Target, an anti-sigma factor antagonist from Oceanidesulfovibrio: MQIETTQKNGVIVVRMKARELAYSVCEEFQHAMEELLASGHSTLLIDFSTIEFMDSSGIGTLISLRNKAHEKGGEVALARIAASVQKVLRITQLDKIFPVYDELEHGVRELAAR

Starting design, an 81-residue minibinder: SKEEFEKLYKEFKKEMKEAKKKGLEAAKKVAKDFLNALPLTSKRLKKYRKVALEIIDNLSKPKHVEEFVDIFFEGLKRVLQ

Predicted starting complex, target first:
Amino acid sequence: MQIETTQKNGVIVVRMKARELAYSVCEEFQHAMEELLASGHSTLLIDFSTIEFMDSSGIGTLISLRNKAHEKGGEVALARIAASVQKVLRITQLDKIFPVYDELEHGVRELAAR
Amino acid sequence: SKEEFEKLYKEFKKEMKEAKKKGLEAAKKVAKDFLNALPLTSKRLKKYRKVALEIIDNLSKPKHVEEFVDIFFEGLKRVLQ
Repeated sequence: MQIETTQKNGVIVVRMKARELAYSVCEEFQHAMEELLASGHSTLLIDFSTIEFMDSSGIGTLISLRNKAHEKGGEVALARIAASVQKVLRITQLDKIFPVYDELEHGVRELAAR
Repeated sequence: SKEEFEKLYKEFKKEMKEAKKKGLEAAKKVAKDFLNALPLTSKRLKKYRKVALEIIDNLSKPKHVEEFVDIFFEGLKRVLQ
């Protein structure tokens, strides 16, 4: 799984180059995110624009990442979520605990204003 | 085997149709029984199941329980390929 990051105003924008956040890629994704947290970045905006499918591994990974970011005083937010993935978030009630933005710039402004 | 997984899934769908009429706890029981009946042998697959079981416990509607198990099973099929 290729992951690209950019930093804007203390927020790390994470772009996934995969079509799914699921069992086959979640270990690699989790490792990359944990390295960001270990290097002192605790506020992440994850861009879902390429993601068409998410399973229970993806859900579990997002929950774990949020907990770790919160331990460091940070936040994890999601952006540009396709309808299929938004349904998964709604079913699992993750849409109630993750901030979700339809545009990256909006998410960066809101997360930076903290 | 793939055939055993598909047979268990079809039985799950049939039982879930009845369980949704009975309510959330019945739906959760059918879903958890299905997940636990799957012959998963690797530690990684058993962890995949454990995470799914924890998510099911927090679901709030019978139809969401069924839909989530469908998502779990699709993820499982992709791994077994």

The site on the target combines loop residues, including E20, Y23, F53, M54, D55 and Q93, with helical stretches around S56–G60 and V88–T92. The binder meets it with helices 3 and 4 and the loop between them. All structures here are computed, so every effect on binding is a prediction rather than a measurement.

## Trial 1

Q: Is the binder mutation Y48N something I'd regret ordering?

A: Probably; predicted binding gets worse. In helix 3, Y48 lies against target Y23, D55 and S57 and hydrogen-bonds to D55. Asparagine bonds to target S56 and S57 instead, which apparently does not make up for the lost ring in this setting. The starting design remains the running best.

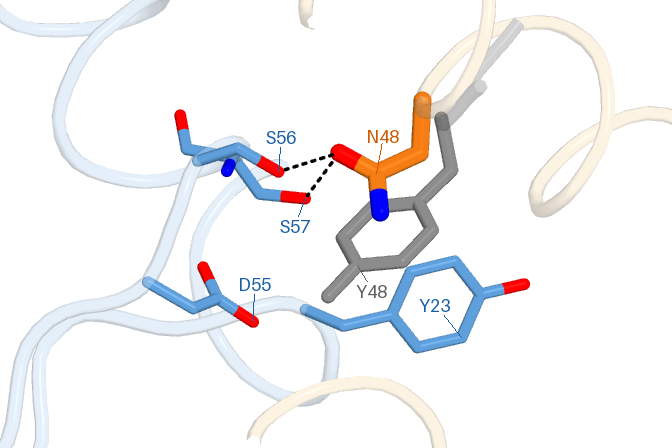
Y48N beside target Y23, D55, S56 and S57, with the old side chain gray, the new one orange and target residues blue. The close-ups each come from a single predicted structure, whose polar contacts are dashed; the discussion ignores those that don't recur across predictions.

## Trial 2

Q: Weaker or stronger: the binder with R44G, A52L, G75A and R78L?

A: Much weaker, by prediction. The arginines lose the charges behind their salt bridges, R44 to target E27 and R78 to target E20, while small residues near the target grow. No reliable bound arrangement emerges, and no single mutation can be blamed.

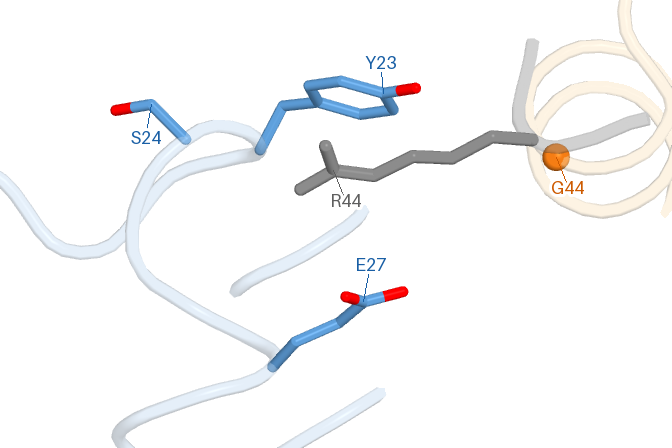
R44G, overlaid on the earlier design's pose, with target Y23, S24 and E27.

## Trial 3

Q: Briefly: E74W and binding?

A: It is predicted to impair it severely. E74, in helix 4, rests against target F53. Tryptophan might seem a natural partner for that ring, but the binder's placement becomes uncertain, perhaps because the larger side chain does not fit.

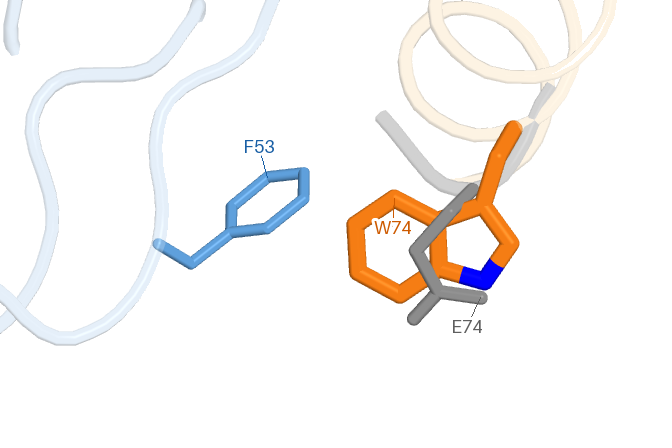
E74W next to target F53.

## Trial 4

Q: Would I regret ordering Y48F, F68Y, I71V and R78K?

A: Probably; modelled binding gets far worse. Y48F deletes the hydroxyl suited to bonding with target D55, F68Y adds one near target S56 and T92, I71V shrinks the side chain against target V88, and R78K shortens the partner of target E20. Each looks conservative, yet together they leave no convincing complex.

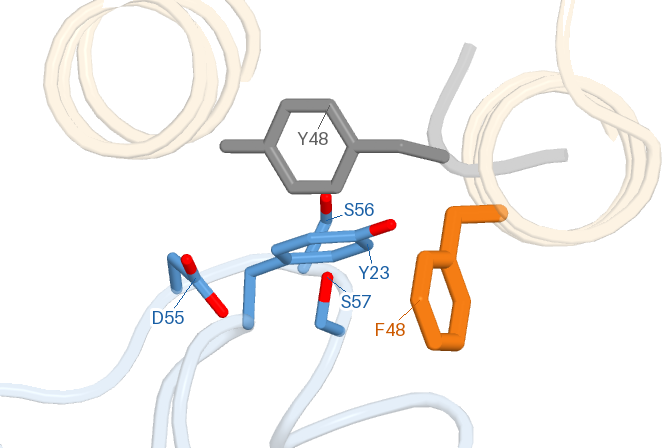
Y48F with target Y23, D55, S56 and S57.

## Trial 5

Q: Weaker or stronger with R44Q, L45M, I55L and E67Q?

A: Far weaker, as computed. R44Q removes the charge facing target E27. The others alter side chains that touch target Y23, I59 and I91, respectively. The new contacts are too uncertain to explain the loss.

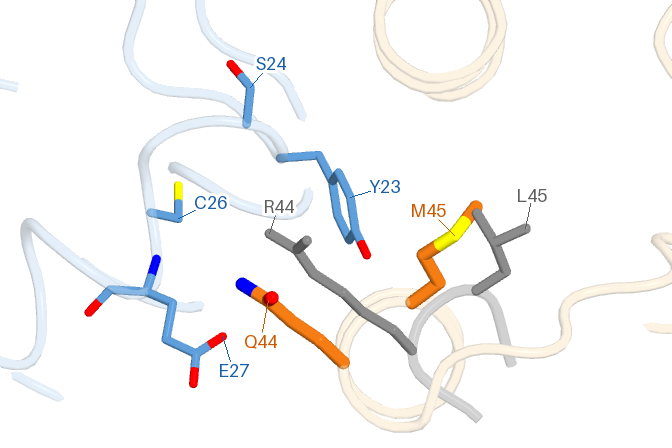
R44Q and L45M near target Y23, S24, C26 and E27.

## Trial 6

Q: Briefly: Y48L, F68L and G75K, and binding?

A: A large predicted loss. Aromatic rings leave both interface helices, and a long lysine replaces a glycine that grazes target F53 and D55. Lost packing or crowding could be responsible, but there is no dependable pose to check.

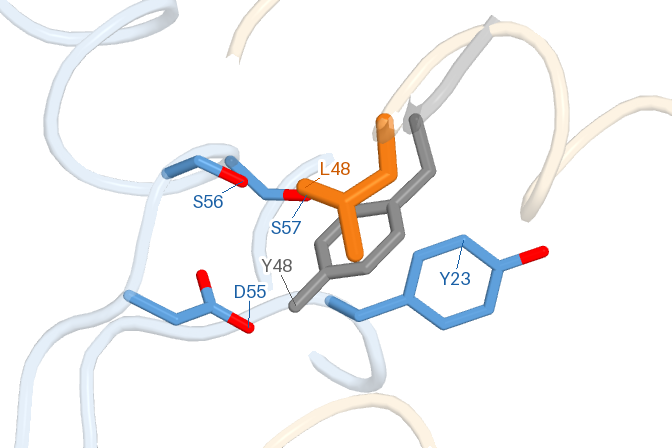
Y48L, superposed on the earlier design's pose, with target Y23, D55, S56 and S57.

## Trial 7

Q: Are R44K, L45M, Y48M and I55S mutations I'd regret ordering?

A: Probably; binding is expected to fall sharply. The first three rework the surface around target Y23, while I55S puts a small polar group opposite hydrophobic target I59. The binder finds no clear placement, possibly because helix 3 loses its fit.

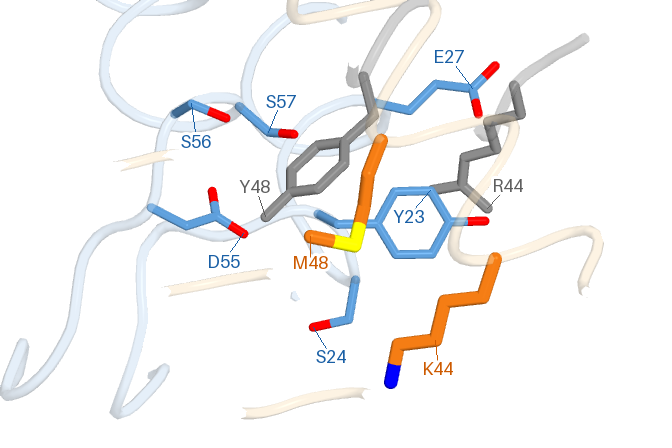
Y48M and R44K among target Y23, E27, D55 and S57.

## Trial 8

Q: Weaker or stronger: the binder with L59M, E67R and R78K?

A: Much weaker in the model. Beforehand, L59 touches target T92, E67 touches target I91 and R78 pairs with target E20. E67R brings positive charge near target K87 and may be repelled, though the unsettled complex cannot confirm this.

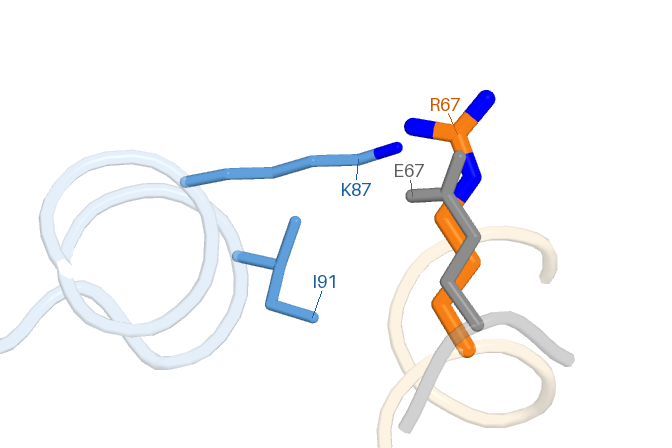
E67R with target K87 and I91.

## Trial 9

Q: Briefly: what do K47Y, H64L and I71Y do to binding?

A: They are predicted to impair it greatly. In the running best, K47 has no lasting target contact, H64 leans on target I91, and I71 sits against target D55 and V88. The variant cannot be placed reliably, so contacts do not explain the result.

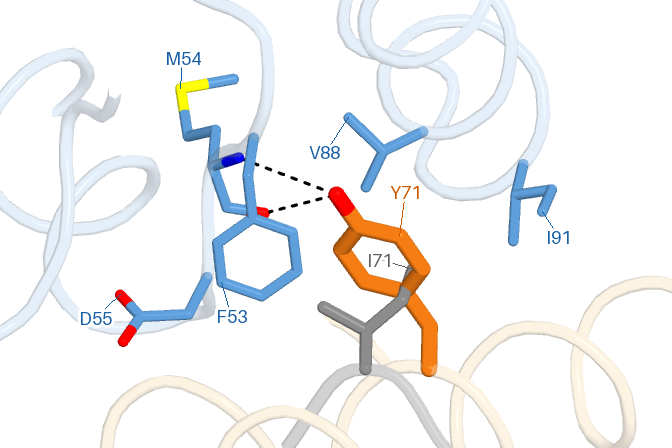
I71Y among target F53, M54, D55, V88 and I91.

## Trial 10

Q: Is R44I something I'd regret ordering?

A: Probably; computed binding is far worse. R44 lies along target Y23, hydrogen-bonds to its backbone and forms a salt bridge with target E27. Isoleucine cannot supply those polar interactions, and no trustworthy pose remains. This lone mutation suggests that arginine helps anchor the starting design.

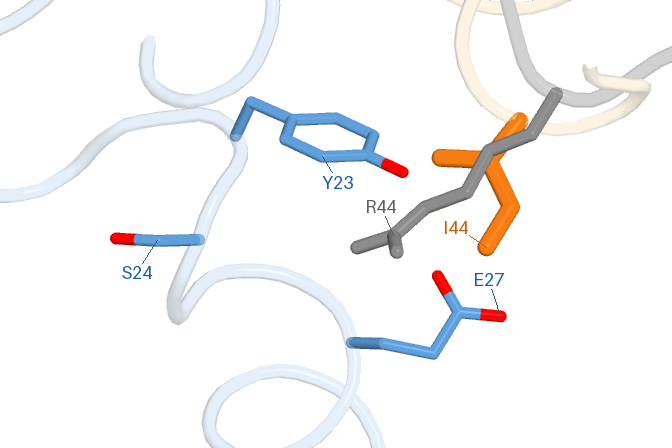
R44I beside target Y23, S24 and E27.

## Trial 11

Q: Weaker or stronger with Y48A, I55L, E67Q and R78N?

A: Far weaker, by prediction. Y48A strips away the ring against target Y23 and D55, and R78N removes the charge paired with target E20. These losses may outweigh the milder changes near target I59 and I91, but the complex is unresolved. The starting design is still the running best.

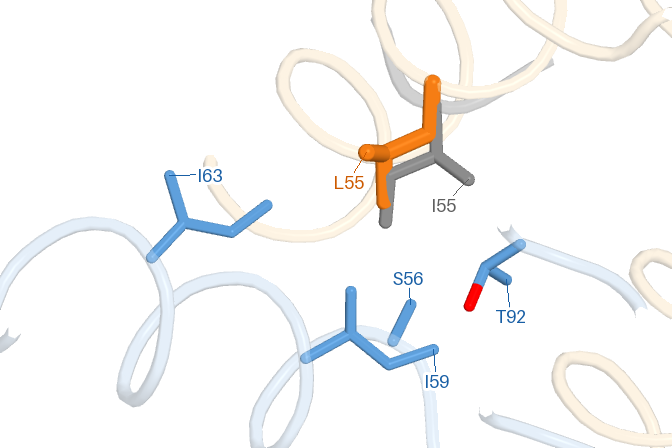
I55L, laid onto the earlier design's pose, with target S56, I59, I63 and T92.

## Trial 12

Q: Briefly: Y48N, H64L, I71Y and V79Y, and binding?

A: They improve predicted binding. N48 hydrogen-bonds to target D55 and S57. L64 keeps the contact with target I91 and adds Q93. Y71 stays against target V88, reaches F53 and hydrogen-bonds to the M54 backbone. Y79 gives up valine's contact with target Y23 and only brushes A22, F53 and D55.

Elsewhere, binder E67 gains a salt bridge with target R90, and the binder S60 backbone bonds to target Q93. Binder R44 loses its hydrogen bond to target Y23, while binder L45 and F68 leave target Y23 and S56, respectively.

Y48N fares worse alone, as do H64L and I71Y alongside K47Y, so the gain seems to depend on the combination, perhaps through a shift in how the binder sits. All four mutations enter the running best.

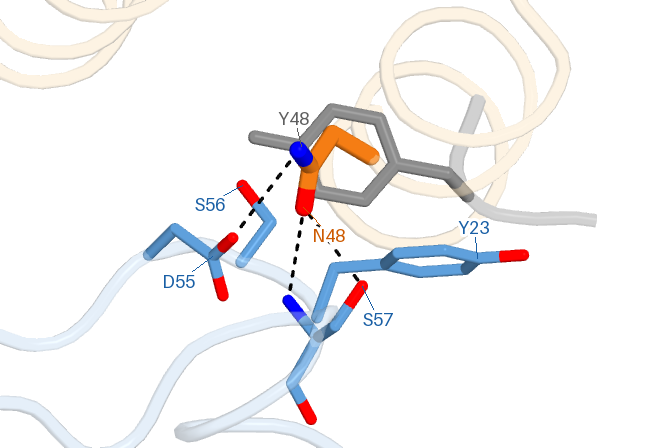
Y48N with target Y23, D55, S56 and S57.

## Trial 13

Q: Would I regret ordering V30A, K47Y and S60K?

A: No, modelled binding improves. K47 by now touches target Y23; tyrosine keeps that contact and extends to target S57. K60 gives up serine's hydrogen bonds to target Q93, and position 30, in helix 2, has no persistent target contact either way. The ring's broader packing may help, but it is not isolated here. All three mutations carry forward.

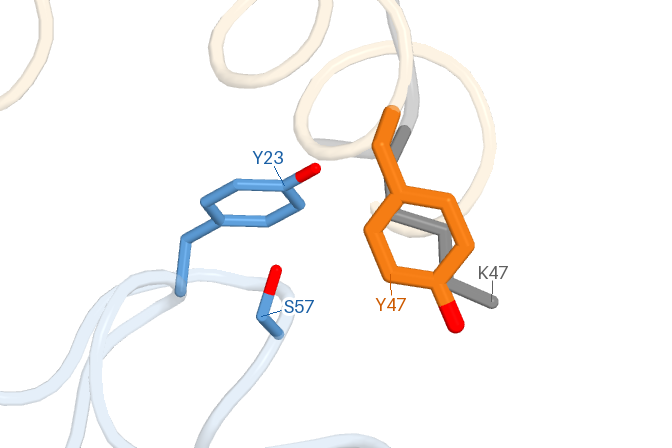
K47Y beside target Y23 and S57.

## Trial 14

Q: Weaker or stronger: the binder with V51S, A52P and L64V?

A: Much weaker, as modelled. V51 rests on target S56, A52 skims it, and L64 covers target I91 and Q93. Proline may distort helix 3, and the smaller side chains may leave gaps, though no credible pose shows which matters. The running best is unchanged.

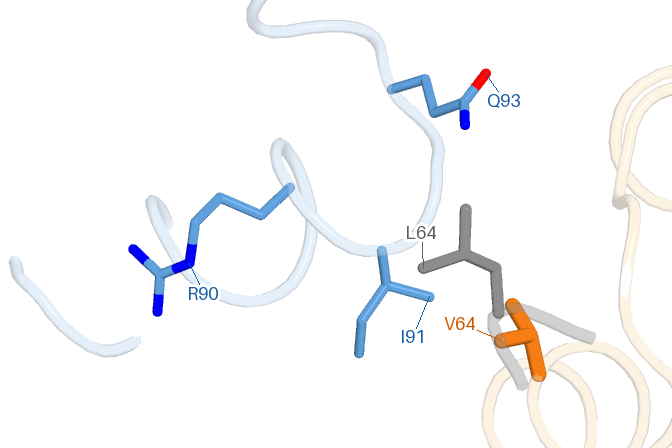
L64V near target R90, I91 and Q93.

## Trial 15

Q: Briefly: L45E and binding?

A: It is predicted to improve it. At this stage, neither leucine nor glutamate at this helix 3 position holds a target contact, although binder N48 gains packing against target S56. The effect seems indirect; a charged side chain may suit a position that has left the interface. L45E joins the running best.

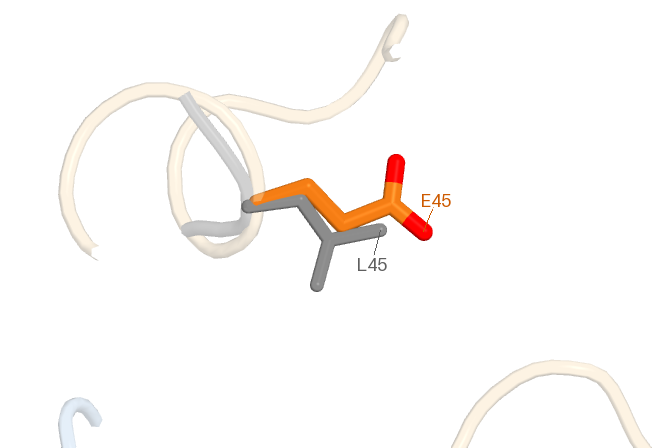
L45E, with no target residue close enough to draw.

## Trial 16

Q: Are A52L, L64M, F68R and Y79P mutations I'd regret ordering?

A: Probably; expected binding gets far worse. F68R puts a charge where a ring meets target I91 and T92. Y79P removes a side chain that now hydrogen-bonds to target E20 and may disrupt helix 4. A52L and L64M change the shapes facing target S56 and I91. With the complex uncertain, the cause stays open, and the running best stands.

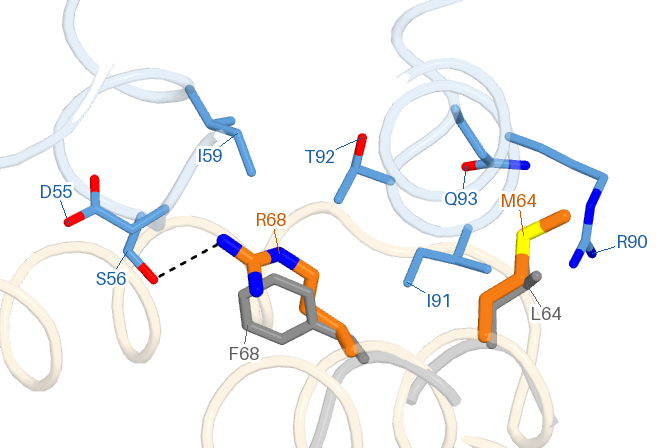
F68R and L64M among target S56, I59, I91, T92 and Q93.

## What this target wants

The overall best, from trial 15, is predicted to bind far better than the start: SKEEFEKLYKEFKKEMKEAKKKGLEAAKKAAKDFLNALPLTSKREKYNRKVALEIIDNLKKPKLVEEFVDYFFEGLKRYLQ

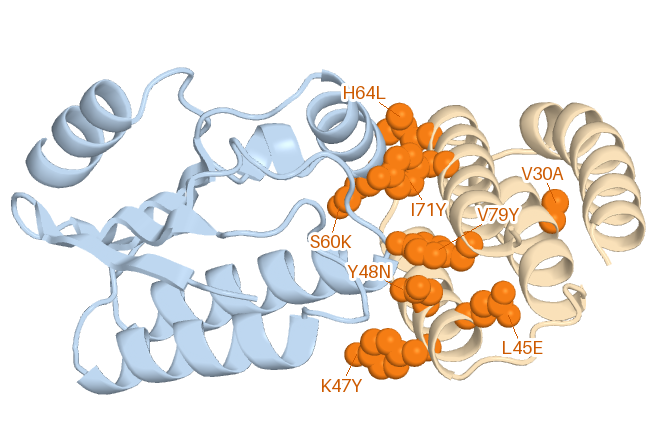
The final complex, with the target pale blue, the binder pale orange and side chains that differ from the start as orange spheres.

This design carries V30A, L45E, K47Y, Y48N, S60K, H64L, I71Y and V79Y.

On binder helix 3, the predictions favor a long R44 and an aromatic Y47 against target Y23. A small polar N48 suits target D55, S56 and S57, provided the helix 4 mutations accompany it. Hydrophobic binder residues V51, I55, L59, L64 and F68 cover the target surface formed by S56, I59, I91, T92 and Q93.

On helix 4, they favor tyrosines: Y71 to pack against target F53, M54 and V88 and bond to the M54 backbone, and Y79 to bond to target E20. Charges complement the target, with binder E67 opposite R90 and binder R78 opposite E20.

The predictions disfavor R44I and E74W, each tested alone in the starting design. Less directly, grouped mutations argue against prolines in the interface helices, loss of the paired charges, and polar or charged replacements in the hydrophobic patch. They also favor judging mutations in combination, since one that lowers predicted binding alone can belong to a better design.